# Fitting a minibinder to a TonB C-terminal domain

The binder covers a target surface made of one face of a helix, the neighbouring strands and their loops, where nonpolar side chains lie among charged ones. The target is a TonB C-terminal domain-containing protein from Xanthomonadaceae, possibly a single domain of it, and the binder has 91 residues.

Target sequence: MPAAVSTARAAFVAGVLALCGLATPGAGRADDALEARYRMALHQAVQSQWRKPDIAGDVRCRVLVRQLPGGDVVSVEPVLECGFDASARQSLLEAVYRASPLPYAGFERVFERQLVITFTSGAP

Starting binder: DSDEKLKRIFRDFKRAVRKEYRKEIKEAKKKKLKRKIRPLRVRFRVRNKNGEELEGEFPVRVVYDPDRGEDYPRYGKDVAEFMYEVEKFLQ

Backbone model:
């Protein structure tokens, strides 16, 4: 949502009218905020199940999760970029399975059957 | 409603896989086979309201979960894509 679009709506500010009538742009922004909360909830759900081993370096692992409506996890695999060793990678995949069913209630509008989640080694 | 039906079908699929897994473990014990067990092959059929069937056959790996101390079946992309086809099939 570019600033120019907001500016165009500020032109509606002629609306004195309580730009309230123009606040309907919130529908798109509400979806963006909901999407961000959804992805955060997914990440947190997996993170809470992950008995994170010591992982050397500052690396990350991306996993593709395939799920059904309702949040049931069907498959998980590392994709493209996973710098974790085999043991750490396996522990992460199992954490995703343990987190099933993933967050769903309240997220139906932004639900995705397939999505990629990124996890980092996180240096304490 | 179709989401609830899909949930039930996946639950039934998982139950069928567990049944085949237990059968394979029992047979392996009788034959004193080595620890490595090949992927299971599981055939699954879904029938719609018109009596039409959708069928798939899948290799299913068994993976040890060290946190639970047990072996569990794990599904791949093929099962996920089959479940997406089932979703369409039920519409």
């Amino acid at each position: 949502m570019p600033a120019a679009v907001s500016t165009a709506r500020a032109a509606f500010v002629a609306g004195v009218l309580a730009l309230c009538g123009l606040a309907t742009p919130g529908a798109g922004r509400a979806d963006d905020a909901l999407e961000a909360r959804y992805r955060m909830a997914l990440h947190q759900a997996v993170q809470s199940q992950w008995r994170k081993p010591d992982i050397a370096g500052d690396v990350r692992c991306r996993v593709l999760v395939r799920q059904l409506p309702g949040g049931d996890v069907v498959s998980v695999e590392p994709v493209l970029e996973c710098g974790f060793d085999a043991s750490a990678r396996q522990s992460l995949l199992e954490a995703v399975y343990r987190a099933s069913p993933l967050p769903y209630a309240g997220f139906e509008r932004v639900f995705e059957r397939q999505l990629v989640i990124t996890f980092t080694s996180g240096a304490p | 409603d179709s989401d609830e039906k899909l949930k039930r079908i996946f639950r039934d699929f998982k139950r069928a896989v567990r049944k085949e897994y237990r059968k394979e473990i029992k047979e392996a014990k009788k034959k004193k086979l080595k620890r490595k067990i090949r992927p299971l092959r599981v055939r699954f059929r879904v029938r719609n309201k018109n009596g039409e069937e959708l069928e798939g056959e899948f290799p299913v790996r068994v993976v040890y979960d060290p946190d639970r101390g047990e072996d569990y079946p794990r599904y791949g992309k093929d099962v996920a894509e089959f479940m997406y086809e089932v979703e369409k099939f039920l519409q």

All structures and binding effects here are computed, and only experiments could confirm them. Each variant applies several swaps to the reference, the best design so far, which is initially the starting binder. Target residues are always marked as such; all others are the binder's.

## Variant 1

L6 rests on target L68 and P69, and Y75 on target V74. D67 forms salt bridges with target R51 and R98, and R68 grazes the latter. What do L6M, D67A, R68K and Y75L do?

Result: They are predicted to destabilize the complex greatly. The binder shifts, and although L75 still meets target V74 and K68 reaches target R98, M6 and A67 make no lasting contact. Removing an acid beside the target's arginines probably contributes.

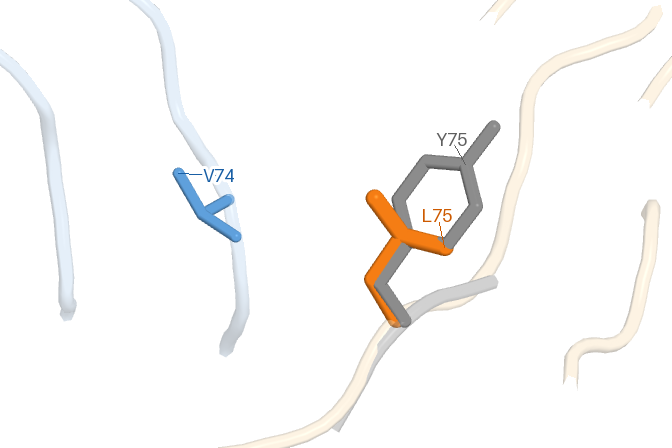
Y75L beside target V74, with the old side chain gray, the new one orange and the target's residues blue. In every panel, a dashed line is a polar contact in that particular model; the text follows the consensus of the predictions, so the two can differ.

## Variant 2

L6 and F10 cover target L68, while D65 pairs with target R98 and E87 with target R113. How does the complex respond to L6S, F10M, D65Y and E87D?

Result: Strong destabilization is predicted. The binder cannot be placed reliably, so there are no new contacts to explain the loss.

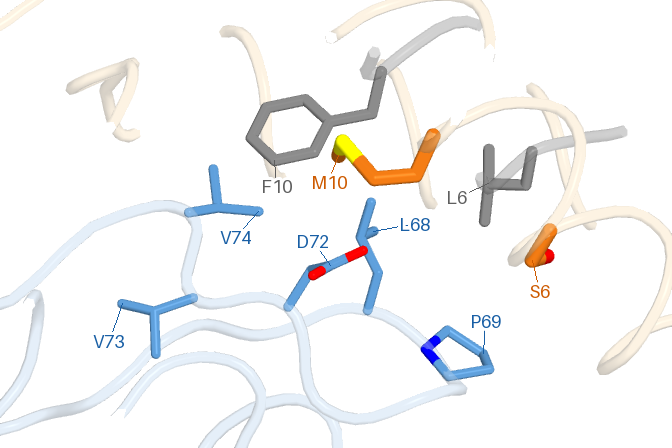
F10M and L6S near target L68, P69 and V74.

## Variant 3

R74 pairs with target E94 and leans on target Y97, V79 touches target V74, and R61 and Y72 lack steady partners. What follows from R61K, Y72L, R74M and V79T?

Result: These swaps are predicted to stabilize the complex, and this variant becomes the reference. In a shifted pose, L72 lies against target E94, Y97 and R98, and M74 against target L93 and Y97. T79 still touches target V74, whose backbone now hydrogen-bonds to that of G76; K61 stays unengaged. Nonpolar coverage of the target helix plausibly outweighs the salt bridges lost at positions 67 and 74, though no swap is tested alone.

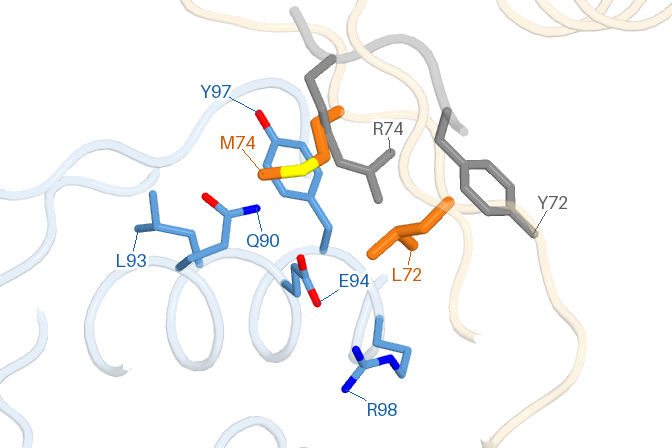
R74M and Y72L against target L93, E94, Y97 and R98.

## Variant 4

F10 sits on target L68, D72 and V74, T79 also meets target V74, and K77 lies against the like-charged target R66. K61 has no partner. Where do F10V, K61L, K77Q and T79V lead?

Result: The set is predicted to destabilize the complex severely, and no dependable pose emerges. Valine may be too small to replace the F10 ring, but no contacts are available to check this.

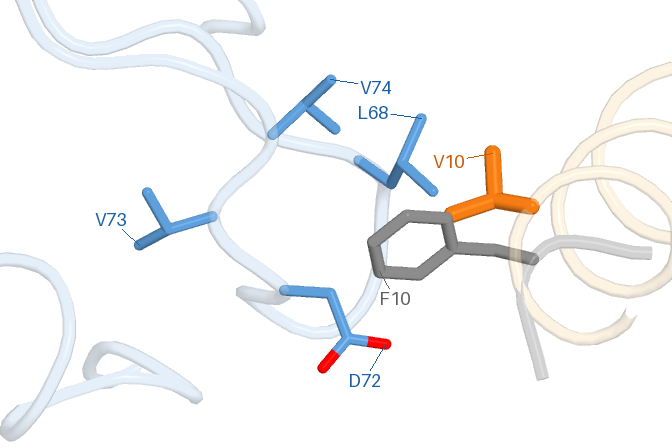
F10V facing target L68, D72, V73 and V74.

## Variant 5

D3 touches target P69, which K7 brushes; L6 meets target L68, and K77 target R66. What is the effect of D3E, L6E, K7Q and K77V?

Result: A large destabilization is predicted. E6 gains a salt bridge to target R113 and Q7 a hydrogen bond to the backbone of target P69, but the binder moves and L72 leaves target E94 and Y97. The new polar contacts apparently cannot repay the lost packing.

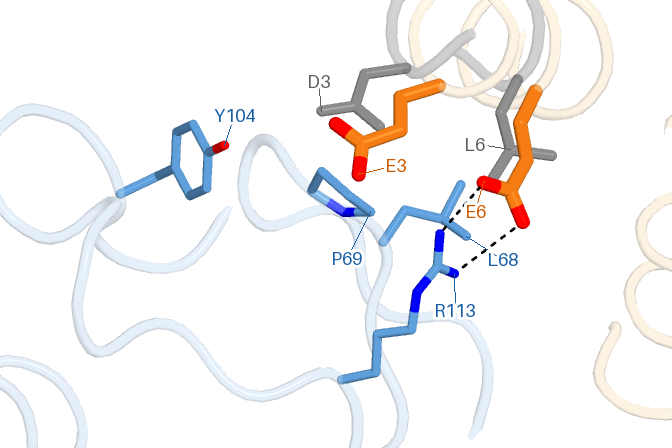
L6E and D3E near target L68, P69, Y104 and R113.

## Variant 6

The G76 backbone hydrogen-bonds to target V74 and Y97. D3 contacts target P69, F10 the patch around target L68, and V63 target E94. How do D3E, F10M, V63A and G76N fare?

Result: They are predicted to destabilize the complex markedly. E3, M10 and A63 keep their predecessors' partners, whereas N76 loses the backbone bonds and only skims target V74 and S75. This suggests that a close approach here needs glycine's small size or flexibility.

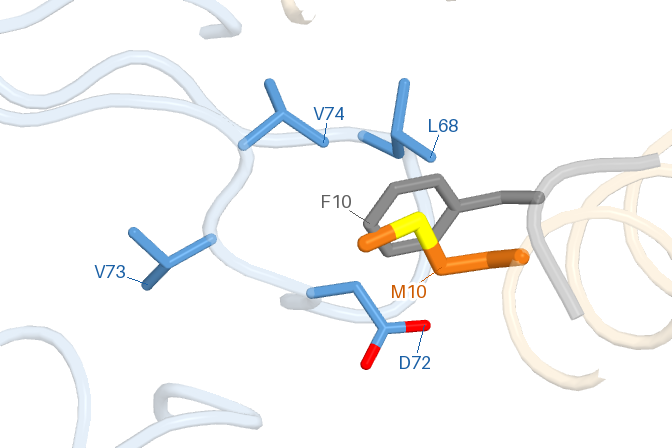
F10M beside target L68, D72, V73 and V74.

## Variant 7

M74 rests on target L93 and Y97, K77 on target R66, and T79 on target V74, while K7 grazes target P69 and G70. What happens with K7R, M74Y, K77S and T79V?

Result: The complex is predicted to be strongly destabilized. Y74 hydrogen-bonds to target E94 but gives up target L93, and G76 loses its backbone bonds. The rigid ring may fit less closely than flexible methionine, although the other swaps could also disturb G76.

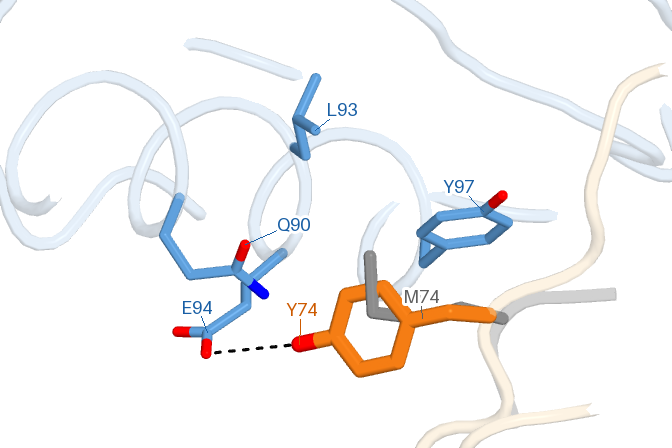
M74Y among target Q90, L93, E94 and Y97.

## Variant 8

Y84 lies against target R66, as does K77, and hydrogen-bonds to the backbone of target R113. F10 spans target L68, D72 and V74, and K7 skims target P69. What comes of K7S, F10L, K77L and Y84Q?

Result: Together they are predicted to destabilize the complex greatly. The pose changes, L10 reaches only target L68, and Q84 finds no steady partner. Salt bridges appear elsewhere, but seemingly do not make up for the thinner packing.

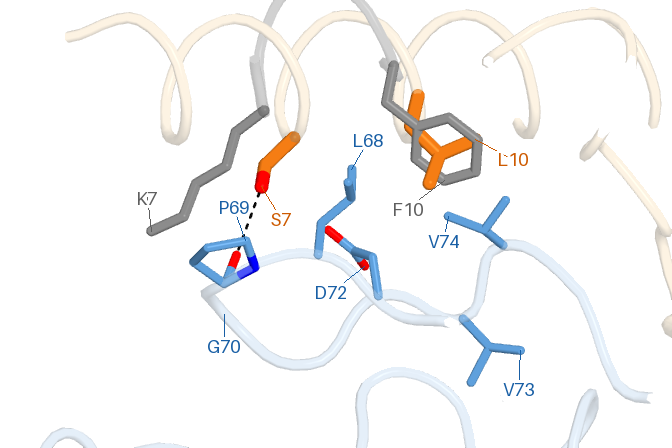
F10L and K7S near target L68, P69, D72 and V74.

## Variant 9

R68 sits near the like-charged target R51 and R98, Y84 contacts target R66 and R113, and D71 and E81 are unengaged. What do R68K, D71A, E81N and Y84E bring?

Result: The combination is predicted to stabilize the complex and is carried forward as the reference. E84 forms a salt bridge with target R66, and N81 hydrogen-bonds to the same arginine. K68 is clear of target R98, though still near target R51, and K77 no longer crowds target R66. Better charge matching is the likely reason, without any one swap earning the credit.

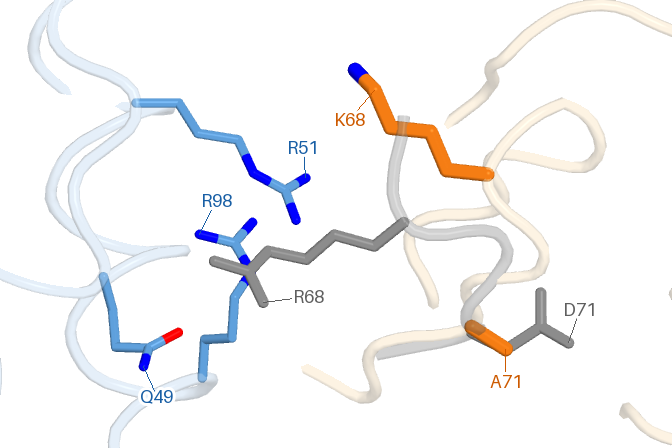
R68K and D71A near target Q49, R51 and R98.

## Variant 10

R35 pairs with target E94 and E87 with target R113. K7 touches target P69, and A80 target R66 and V74. How does the design respond to K7S, R35I, A80I and E87L?

Result: The prediction is a sharply destabilized complex. I80 keeps alanine's partners, but I35 and L87 have no lasting contacts. Losing their predecessors' salt bridges is a likely cost.

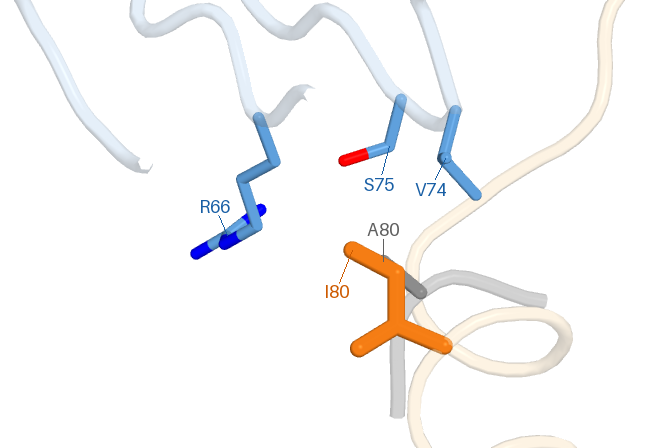
A80I beside target R66, V74 and S75.

## Variant 11

M74 covers target Q90, L93 and Y97, E84 pairs with target R66, and S2 and R11 touch nothing steadily. What should S2E, R11K, M74Y and E84Y do?

Result: They are predicted to destabilize the complex substantially. With the binder repositioned, Y74 retains only target Y97, and Y84 trades the salt bridge for packing against target R113. As in variant 7, tyrosine at 74 misses target L93, which may add to the cost of the lost charge pair.

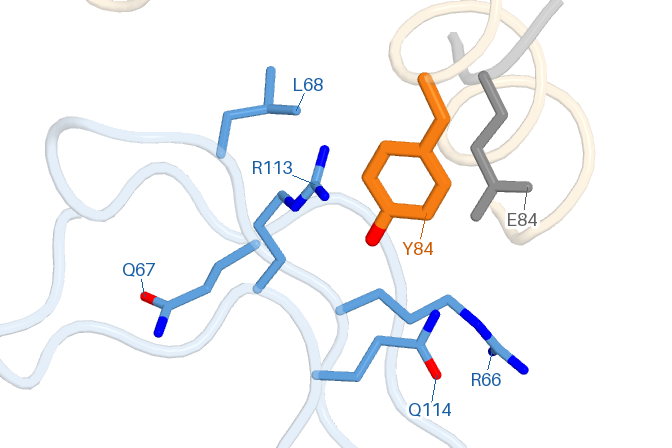
E84Y near target R66, L68 and R113.

## Variant 12

N81 and E84 hold target R66, V63 touches target E94, and F10 covers target L68, D72 and V74. What follows from F10H, V63N, N81D and E84Q?

Result: Heavy destabilization is predicted. D81 takes over the salt bridge to target R66 and N63 hydrogen-bonds to target E94, but Q84 disengages and H10 touches only target L68 and P69. The more polar ring may suit this patch poorly, and an acid at 81 may not substitute for one at 84.

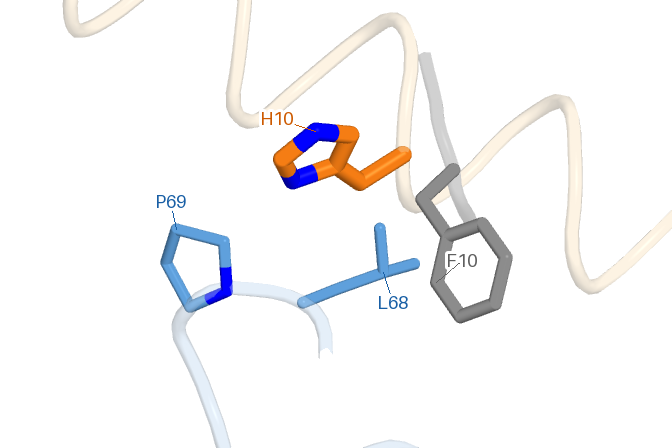
F10H near target L68 and P69, with the old binder overlaid on the new pose.

## Variant 13

D3 pairs with target R113, which L6 brushes. G76 bonds to target V74 and Y97, and A80 nestles against target R66 and V74. How do D3M, L6P, G76W and A80Q fare?

Result: This set is predicted to destabilize the complex greatly. No reliable placement is found, so explanations are tentative: proline could disrupt the binder's first helix, and tryptophan could crowd the site glycine occupied.

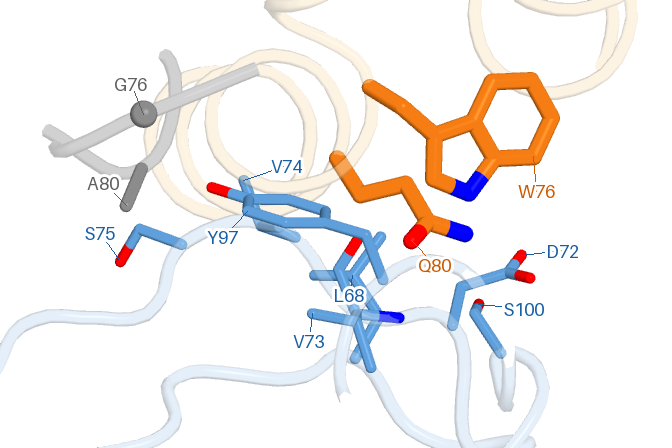
G76W and A80Q near target V74, S75 and Y97, with the variant overlaid on the earlier pose.

## Variant 14

R35 pairs with target E94, and E70 with target R51 and R98. I37 touches target Q90, and N81 bonds to target R66. What is the effect of R35Q, I37S, E70F and N81P?

Result: The complex is predicted to be severely destabilized. Q35, S37 and F70 lack steady contacts, P81 only grazes target R66, and the G76 backbone bonds disappear. Lost salt bridges and a proline within the binder's second helix could both be responsible.

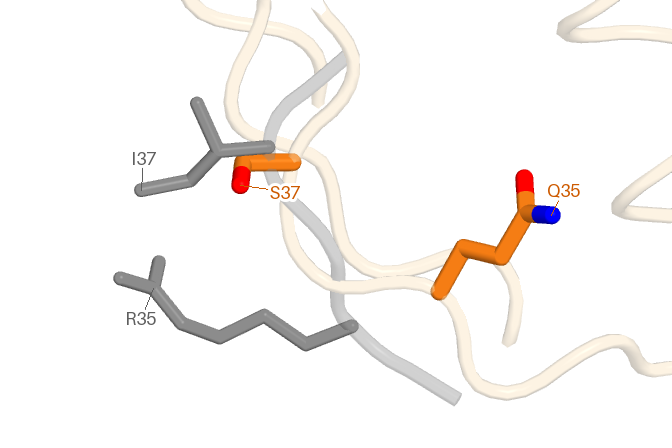
R35Q and I37S, with the old binder overlaid on the new pose and no target residue near enough to draw.

## Variant 15

F10 and G76 both engage target V74, while M74, Y75 and G76 meet target Y97. Where do F10P, M74S, Y75I and G76Q lead?

Result: They are predicted to destabilize the complex strongly, leaving the binder's position uncertain. Plausibly, proline distorts the first helix while removing its phenylalanine, and serine is too short to replace methionine.

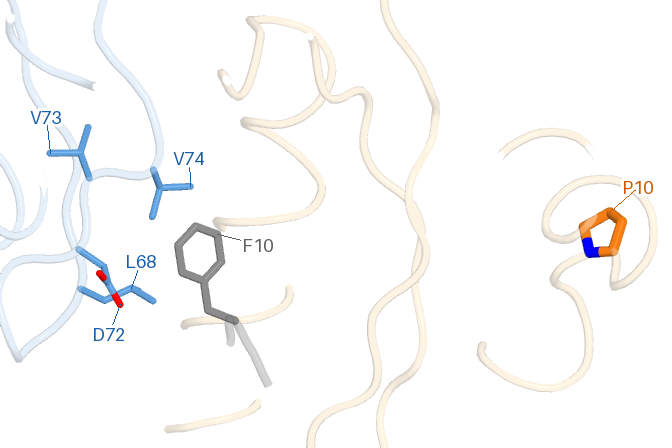
F10P near target L68, D72 and V74, with the variant overlaid on the earlier pose.

## Variant 16

K14 pairs with target D72, G76 bonds to target V74 and Y97, K77 touches target E77, and N81 bonds to target R66. What comes of K14Y, G76R, K77H and N81Y?

Result: A major destabilization is predicted. Y14 and Y81 have no steady partners, R76 and H77 merely brush the target, and A80 leaves target V74. A side chain at 76 probably holds the backbones apart, compounding the other losses.

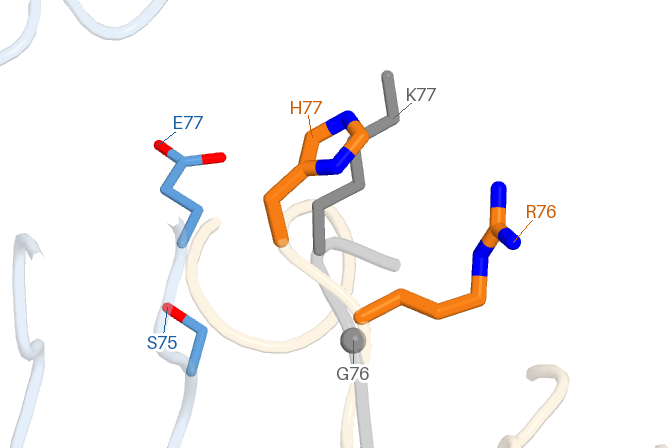
G76R and K77H near target S75 and E77, with the old binder overlaid on the new pose.

## Variant 17

K14 forms a salt bridge with target D72, and E70 with target R51 and R98, while G76 and A80 meet target V74. What happens with K14H, E70D, G76L and A80T?

Result: These swaps are predicted to destabilize the complex greatly. T80 adds a hydrogen bond to target S75, but L76 loses the backbone bonds, and H14 and D70 lose the salt bridges. Since aspartate keeps the charge, reach seems to matter at 70.

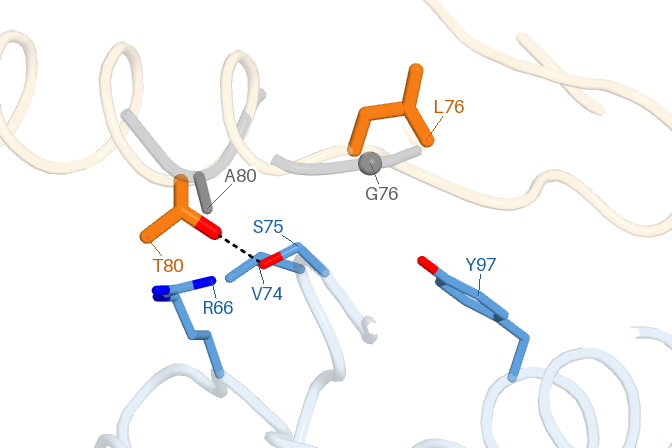
A80T and G76L near target R66, V74, S75 and Y97.

## What this target wants from a binder

The best design is variant 9, which adds R68K, D71A, E81N and Y84E to the earlier R61K, Y72L, R74M and V79T. Its complex is predicted to be far more stable than the starting one, and its interface is modelled with confidence.

Final binder: DSDEKLKRIFRDFKRAVRKEYRKEIKEAKKKKLKRKIRPLRVRFRVRNKNGEELEGEFPVKVVYDPDKGEALPMYGKDTANFMEEVEKFLQ

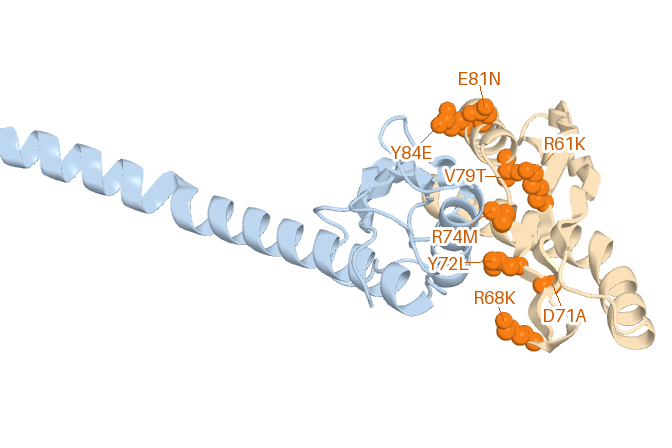
The final complex, with the target pale blue, the binder pale orange and side chains that differ from the start as orange spheres.

The predictions favor a closely fitted, largely nonpolar centre: phenylalanine at 10 across target L68, D72 and V74, with leucine at 72 and flexible methionine at 74 on the helix around target Y97. Glycine at 76 allows backbone pairing with target V74, against which the small T79 and A80 also sit.

Around this centre, they favor complementary charges. E70 faces target R51 and R98, D3 and E87 face target R113, and E84 joins the neutral N81 at target R66. The basic K14 and R35 pair with target D72 and E94, respectively.

Because swaps always come in groups, these preferences are inferences. The most consistent warnings are against replacing F10 or G76. The predictions also disfavor tyrosine at 74, proline within the helices, stripping away the surrounding salt bridges, and trading central packing for an extra polar contact.